Researcher: A lysine projects from a helix beside an exposed strand on our target, the bacterial hydrogenase maturation factor HypA.

The target sequence is: MHETALALSILDIIVSKCNESGGRRIDSVRVRIGKAAGVLPDALSFAFDAAKATTVAEKAELVIETVPVGGTCKECKKDFSVQDVQYIFACPLCGSKSFEITSGREMEIVDMEIN

The starting 76-residue minibinder is: PPKRPRILYVRYIIPEPIDPEAERRARELLEREGAEVEESRMEGPGGERFRVYTVVVDADDDEERIERVRRILRSL

A model of the two together, with the target as the first chain:
């Protein structure tokens, strides 16, 4: 399951950063997940909770923010944002197929809190 | 006191095919920003093919570099 592998990757990174920063535990980590990033938030949260045991993150809260798919139409020049879809086939404002996706394809670690 | 260290870790997923010239340009620009870049592939449930870029930048207090890296990835 790729959410399990992703959770382990996130843990490796935040544990490494916590150690480099002189921290003893991770209290929270905030992750932004785009709707088009191919990651199911509930599955990631479940995998993170299972994998964090025995690490400095064992008590950490994983805070997930979802990001809708957004872009800019090259014809009408307007920005758009569409909830609850993974793919956009045309500008929702004018119907043009000429647009650029500007958000929603990424998953990011935004920040973390350590002590 | 609690600390909030900043790293930029971005996993960016793009449907294939990818323009080879755009990829070469993006890799050059990411290297200039000091980013570590790993590439992998992923298949969607309907057999869709995706390229996955994992980018790590130590970017404490450099919000403009963070945004430049995001723009580079979006150019793909």
């Amino acid at each position: 399951m790729h959410e399990t592998a992703l959770a382990l990757s996130i843990l490796d990174i935040i544990v490494s950063k916590c150690n480099e920063s002189g921290g003893r535990r991770i209290d929270s980590v905030r992750v932004r997940i785009g709707k088009a990033a191919g990651v199911l938030p509930d599955a990631l949260s479940f995998a993170f909770d299972a994998a964090k045991a025995t690490t400095v993150a064992e008590k950490a809260e994983l805070v997930i923010e979802t990001v809708p798919v957004g872009g800019t139409c090259k014809e009408c020049k307007k920005d758009f944002s569409v909830q609850d879809v993974q793919y956009i086939f045309a500008c929702p404002l004018c119907g043009s197929k000429s647009f650029e996706i500007t958000s929603g394809r990424e998953m990011e670690i935004v920040d973390m809190e350590i002590n | 006191p609690p600390k909030r260290p900043r790293i930029l870790y971005v996993r960016y997923i793009i449907p294939e095919p990818i323009d080879p010239e755009a990829e070469r340009r993006a890799r050059e620009l990411l290297e200039r920003e000091g980013a570590e870049v790993e590439e992998s592939r992923m298949e969607g449930p309907g057999g869709e093919r995706f390229r996955v870029y994992t980018v790590v930048v130590d970017a404490d207090d450099d919000e403009e570099r963070i945004e430049r890296v995001r723009r580079i990835l979006r150019s793909l």

How do they meet?

Modeller: All structures and outcomes here are computed rather than measured, with binding judged from predicted interfaces. The binder's first strand pairs with the target's backbone between Arg105 and Ile114. That lysine, target Lys17, forms salt bridges with binder Asp58 and Asp60. Each round alters the parent sequence, meaning the best design so far.

Researcher: What happens with Lys3Ser, Val10Trp and Arg11Trp?

Modeller: Together they are predicted to diminish binding. All lie in the pairing strand, where Lys3 hydrogen-bonds to target Ser21 and Ile114, Val10 touches target Glu108, and Arg11 pairs with target Met107. The variant cannot be placed reliably, so crowding by the adjacent tryptophans is only a guess.

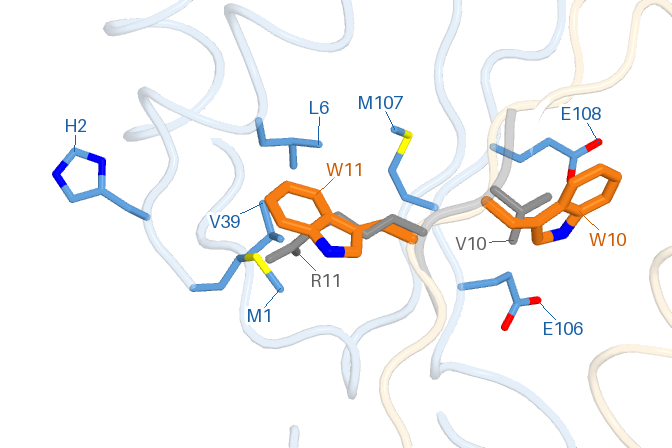
Arg11Trp and Val10Trp near target Met107 and Glu108, with old side chains gray, new ones orange and target residues blue. Dashes in these pictures mark polar contacts in a single prediction; a bond that most other predictions lack is treated as absent in the text.

Researcher: And Tyr9Trp, Val10Ile and Arg11Glu?

Modeller: That scores far below the parent sequence. Binder Tyr9 lies against a hydrophobic patch of target Ile13, Met107 and Ile109. The new contacts are uncertain, but tryptophan may fit poorly there, and glutamate may be unwelcome near an already acidic target strand.

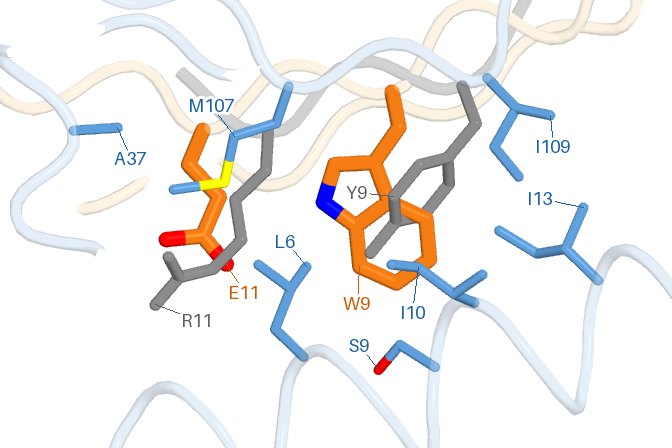
Tyr9Trp and Arg11Glu with target Ile13, Met107 and Ile109.

Researcher: What about Lys3Ser and Arg11Trp with Asp58Pro?

Modeller: The modelled interaction gets weaker. Proline cannot keep the salt bridge from Asp58 to target Lys17, and it might distort the binder's third strand. With no dependable bound structure, the three effects cannot be separated.

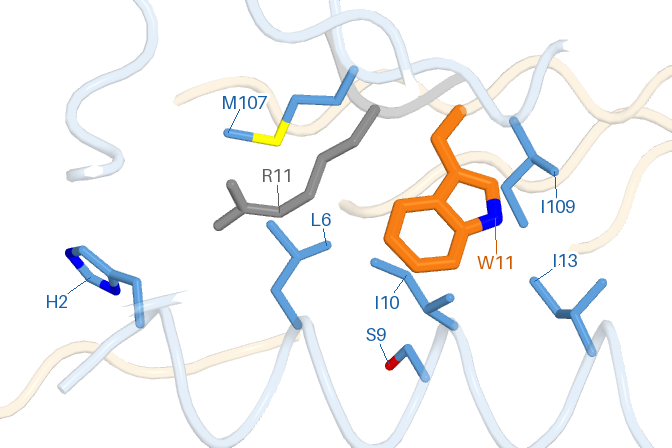
Arg11Trp with target Leu6, Met107 and Ile109.

Researcher: How do Pro1Asn, Asp58Trp and Arg70Tyr fare?

Modeller: This is expected to be a weaker binder. Pro1 only grazes target Asn115, but Asp58 pairs with target Lys17, and Arg70, on the binder's second helix, with target Glu108. The variant's placement is unresolved, though neutral aromatic rings can supply neither salt bridge.

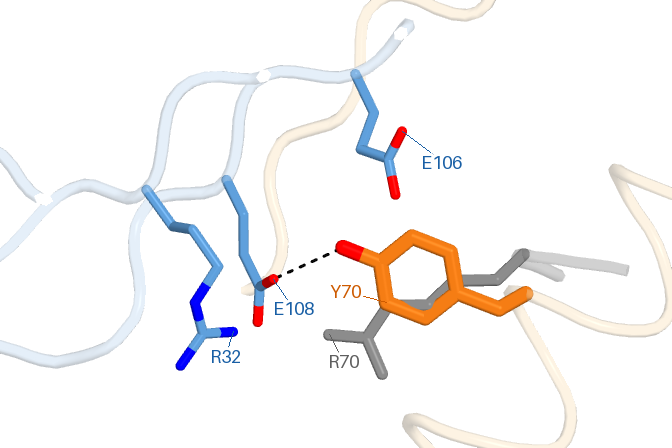
Arg70Tyr with target Arg32, Glu106 and Glu108.

Researcher: What do Val10Lys, Arg11Glu and Arg70Leu do?

Modeller: They are predicted to diminish binding sharply. Binder Val10 and Arg70 both meet target Glu108 in the parent sequence, and leucine removes the arginine's charge. No trustworthy arrangement emerges to show whether the new lysine reaches that glutamate.

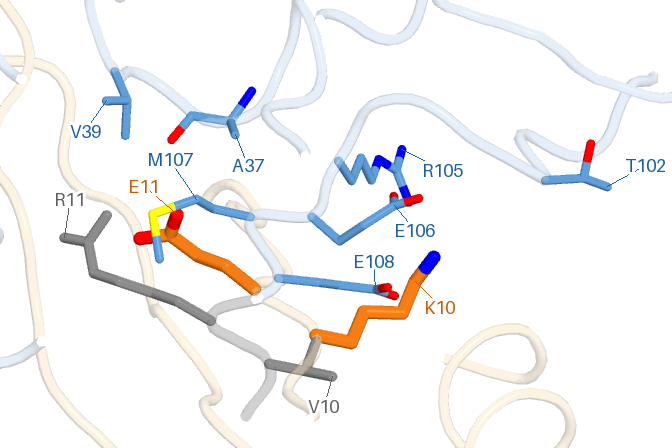
Arg11Glu and Val10Lys, laid onto the parent's pose, near target Glu106, Met107 and Glu108.

Researcher: Take Tyr9Trp, Tyr12Asp and Phe50Leu.

Modeller: The combination scores below the parent sequence. Binder Tyr12 rests against target Arg105 and Glu106, while Phe50 hardly reaches target Tyr87. Aspartate gives up the ring and could repel Glu106, but the new geometry is unclear and Tyr9Trp may also contribute.

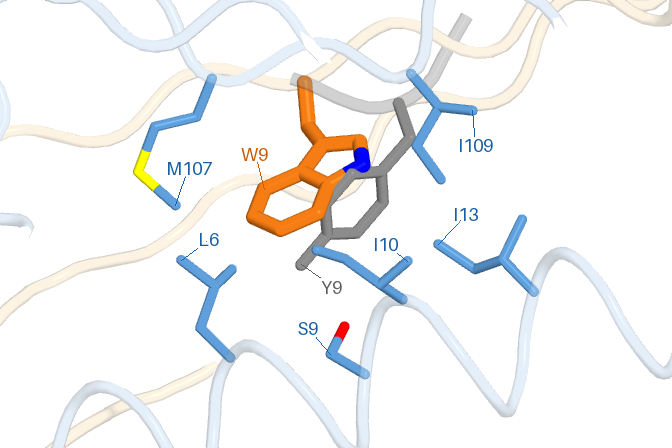
Tyr9Trp among target Ile13, Met107 and Ile109.

Researcher: And a round with Pro1Thr, Pro5Trp and Tyr9Val?

Modeller: A weaker binder is expected. Binder Pro5 nestles among target Lys17, Met112 and Ile114. Tryptophan may be too large there, and valine too short for the patch Tyr9 covers, although no reliable complex supports either idea.

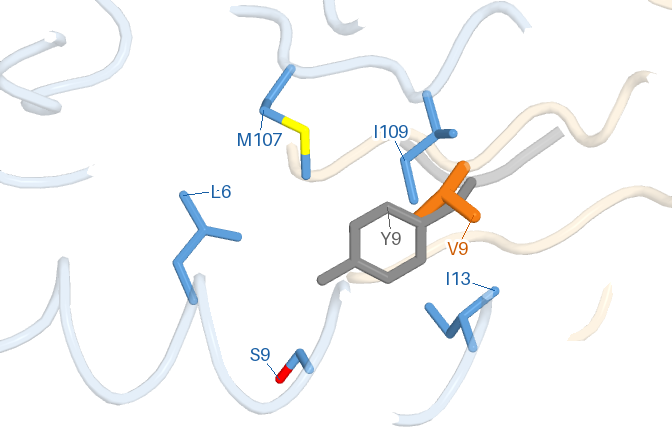
Tyr9Val facing target Ile13, Met107 and Ile109.

Researcher: What follows from Lys3Ile, Ile7Tyr and Arg74His?

Modeller: The modelled interaction weakens. In the parent sequence, Ile7 contacts target Ile13 and Lys17, and Arg74, on the second helix, contacts target Thr102. The variant's contacts are undetermined, but isoleucine at position 3 has no side-chain donor for the backbone of target Ser21.

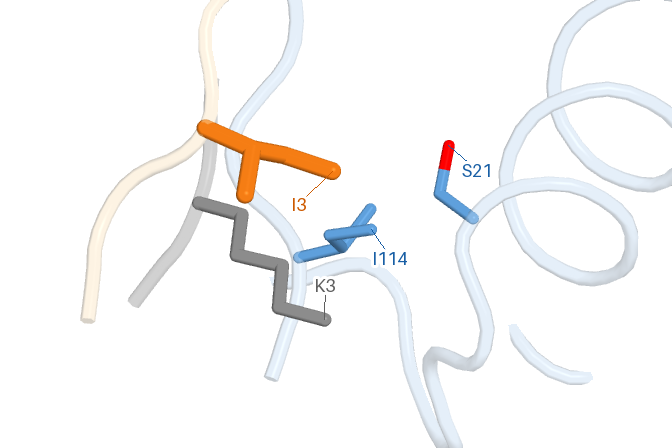
Lys3Ile, laid onto the parent's pose, with target Ser21 and Ile114.

Researcher: How about Lys3Arg, Ile7Phe and Ile13Pro?

Modeller: These are predicted to boost binding greatly, and all enter the parent sequence. Arg3 keeps the hydrogen bonds to target Ser21 and Ile114. Phe7 retains target Lys17 and trades target Ile13 for Ile109 and Met112, suggesting that its ring fills the hydrophobic space between helix and strand. Pro13 loses target Ala37 and the backbone bond to target Arg105, resting against that arginine instead.

Elsewhere, binder Leu8 and Phe50 gain contact with target Glu108 and Arg105 respectively, while binder Pro5 leaves Lys17. No single substitution can take the credit.

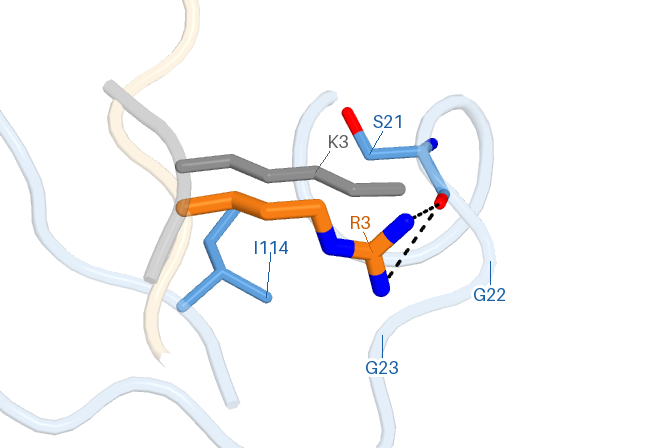
Lys3Arg with target Ser21, Gly22, Gly23 and Ile114.

Researcher: What about Pro5Val, Tyr9His and Arg11Gln?

Modeller: The modelled interaction gets stronger, so these carry forward too. Unlike proline, valine has a backbone NH, and Val5 adds a backbone hydrogen bond with target Met112 while regaining target Lys17. His9 keeps target Ile13 and the backbone bond to target Ile109 but covers less of the patch. Gln11 stays paired with target Met107 and now also leans against it. Binder Phe7 gains a backbone bond to target Val110, so more complete strand pairing is a plausible explanation.

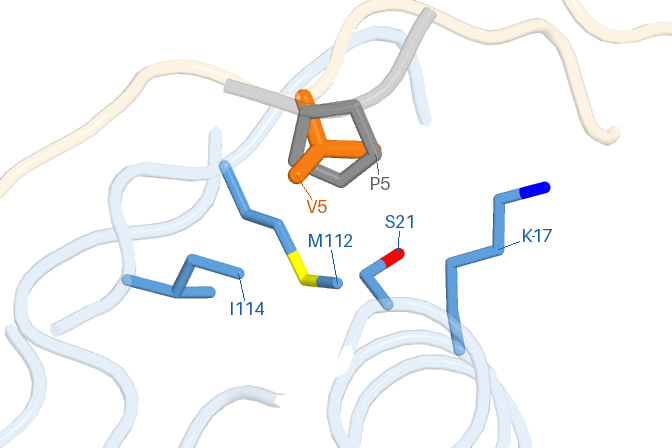
Pro5Val with target Lys17, Met112 and Ile114.

Researcher: And Pro2Ala with Arg70Gly?

Modeller: That pair scores far below the parent sequence. Position 2 only brushes the target either way. Arg70 lies against target Arg32, despite their like charges, and bridges to target Glu108, whereas glycine makes no lasting contact. That loss seems the likelier cause, and glycine may also loosen the helix.

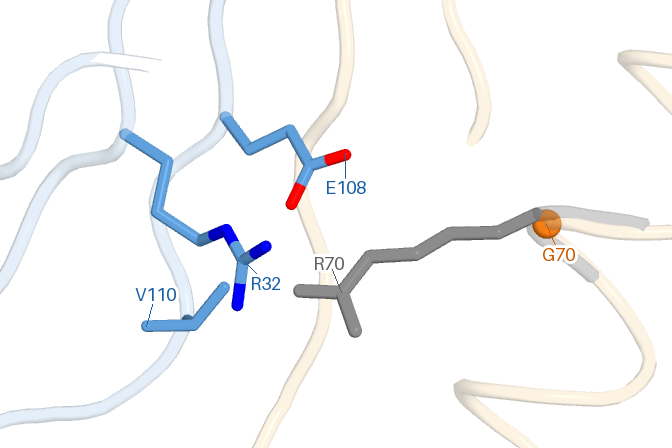
Arg70Gly with target Arg32, Glu108 and Val110.

Researcher: What do Pro1Ser and Glu43Val give?

Modeller: The result is expected to be a stronger binder and becomes the parent sequence. Position 1 skims target Ile114 and Asn115 before and after, and position 43, in the second strand, has no persistent target partner in either form. The contacts do not explain this gain.

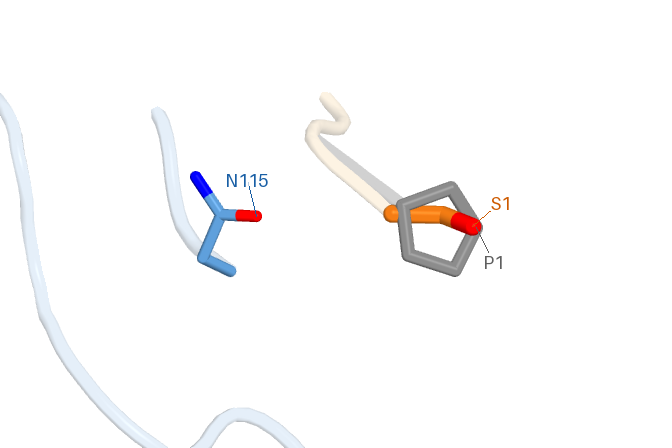
Pro1Ser near target Asn115.

Researcher: Consider Val5Ala, Phe7Ile and Pro13Ile.

Modeller: The modelled interaction gets much weaker. Positions 7 and 13 revert to their starting residues, and alanine shortens the side chain that meets target Lys17, Met112 and Ile114. Poorer hydrophobic filling could be responsible, but the variant has no well-defined placement.

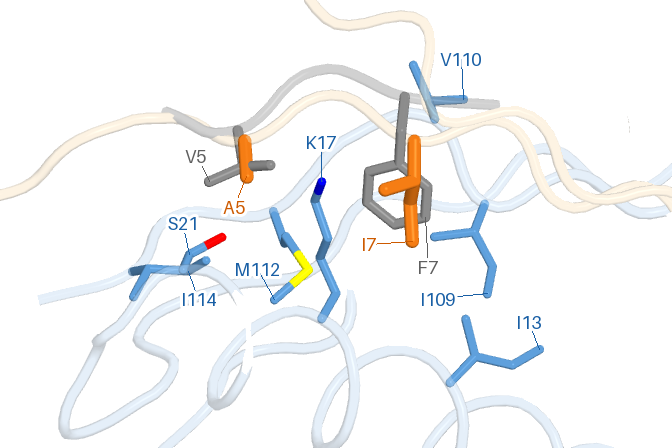
Phe7Ile and Val5Ala with target Lys17, Ile109, Met112 and Ile114.

Researcher: How do Ser1Tyr, Phe50Asp and Arg74His compare?

Modeller: They are predicted to diminish binding greatly. Position 1 stays peripheral. Asp50, in the third strand, loses the ring's contact with target Arg105, and binder Pro15 lets go of that residue too. His74 scarcely reaches target Thr102, where arginine rests, so these supporting contacts may matter collectively.

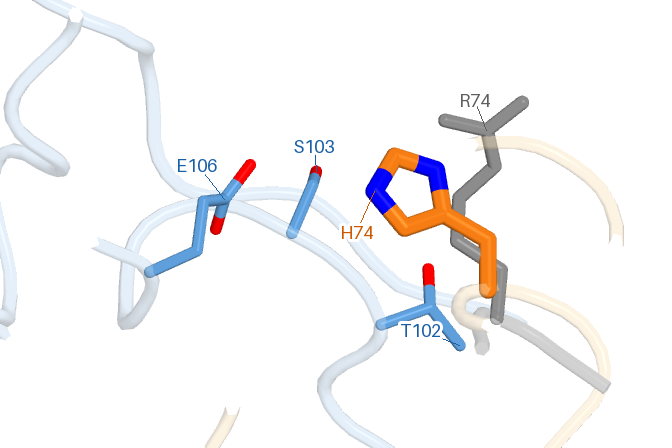
Arg74His with target Thr102, Ser103 and Glu106.

Researcher: And Arg6Tyr, Asp58Tyr and Arg70Glu?

Modeller: A much weaker binder is expected. Arg6 has little target contact, but the other substitutions remove the charge partners of target Lys17 and Glu108. Binder Glu70 might even repel Glu108, though the bound arrangement is too uncertain to tell.

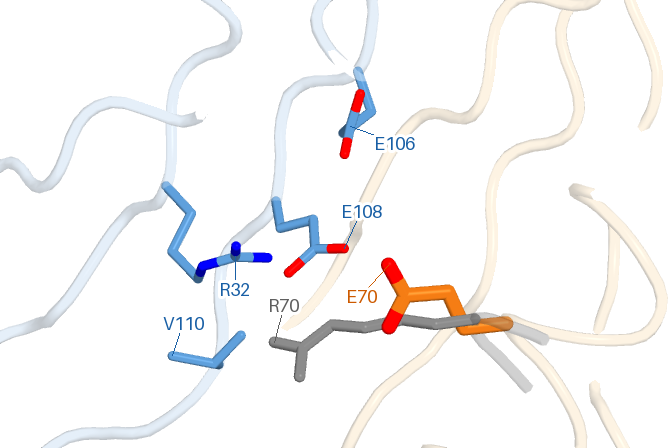
Arg70Glu, laid onto the parent's pose, near target Arg32, Glu106 and Glu108.

Researcher: What happens with Arg3Asn and Phe7Leu?

Modeller: This round scores far below the parent sequence. Asn3 loses the hydrogen bonds to target Ser21 and Ile114, and Leu7 merely grazes target Val110 and Asp111. The binder shifts, and its Pro2, Leu8 and Phe50 lose contacts too, suggesting that one or both replaced residues anchor the strand.

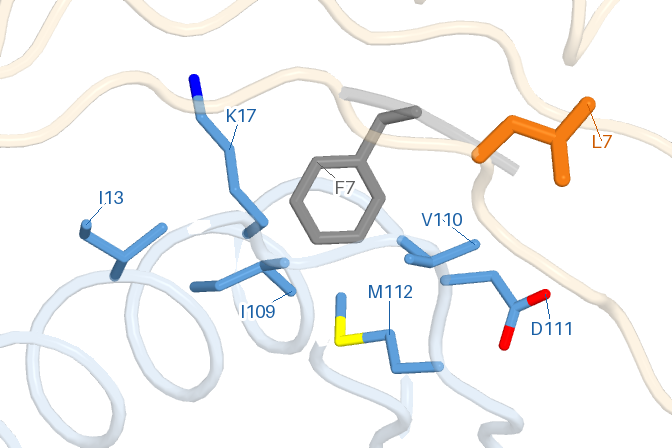
Phe7Leu with target Lys17, Ile109, Val110, Asp111 and Met112.

Researcher: What about Arg3Glu, Asp58Leu and Arg70Gln?

Modeller: The modelled interaction gets far weaker. Glu3 stays paired with target Ile114 but loses target Ser21. Leu58 hardly meets target Lys17, which also slips from binder Val5, and Gln70 offers target Glu108 a hydrogen bond in place of a salt bridge. Losing these polar anchors together probably explains the drop.

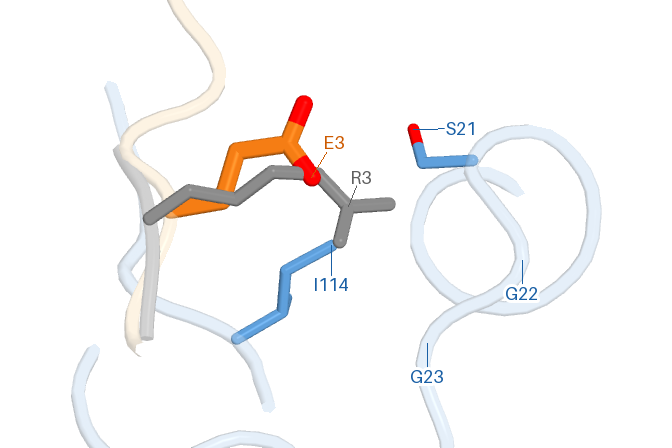
Arg3Glu with target Ser21, Gly22, Gly23 and Ile114.

Researcher: Which design comes out best overall?

Modeller: The one carrying Pro1Ser, Lys3Arg, Pro5Val, Ile7Phe, Tyr9His, Arg11Gln, Ile13Pro and Glu43Val. It scores far above the start, and its interface is predicted with confidence.

Its sequence is: SPRRVRFLHVQYPIPEPIDPEAERRARELLEREGAEVEESRMVGPGGERFRVYTVVVDADDDEERIERVRRILRSL

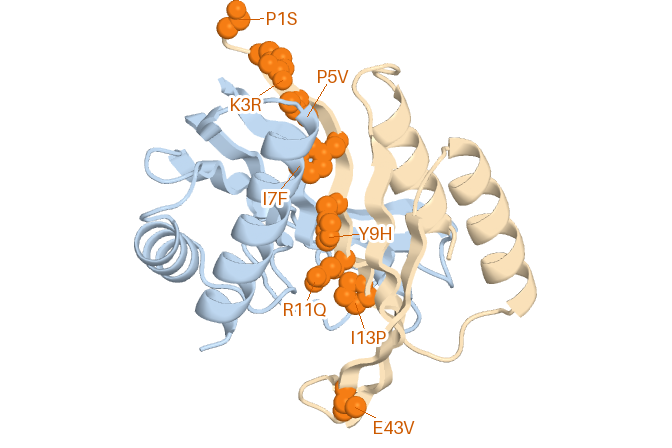
The final complex, with the target pale blue, the binder pale orange and side chains that differ from the start as orange spheres.

Researcher: So what does this target want from a binder?

Modeller: The predictions favor a strand that pairs with the target's backbone from Met107 to Ile114. Along it, they favor a long hydrogen-bond donor such as Arg3 toward target Ser21, a compact hydrophobic residue with a free backbone NH such as Val5, and the Phe7 ring against target Lys17, Ile109 and Met112. Binder His9 and Gln11 cover target Ile13 and Met107, while binder Pro13, Pro15 and Phe50 give target Arg105 a nonpolar surface.

Around that core, they favor complementary charges: binder Arg4 with target Asp111, binder Asp58 with target Lys17, and binder Arg70 with target Glu108. Because the substitutions come in groups, each individual preference is an inference. Within that limit, the predictions argue against shortening the side chains at binder positions 3 and 7, putting tryptophan in the pairing strand, placing acids at 3, 11, 12 or 50, and giving up the charges at 58 and 70.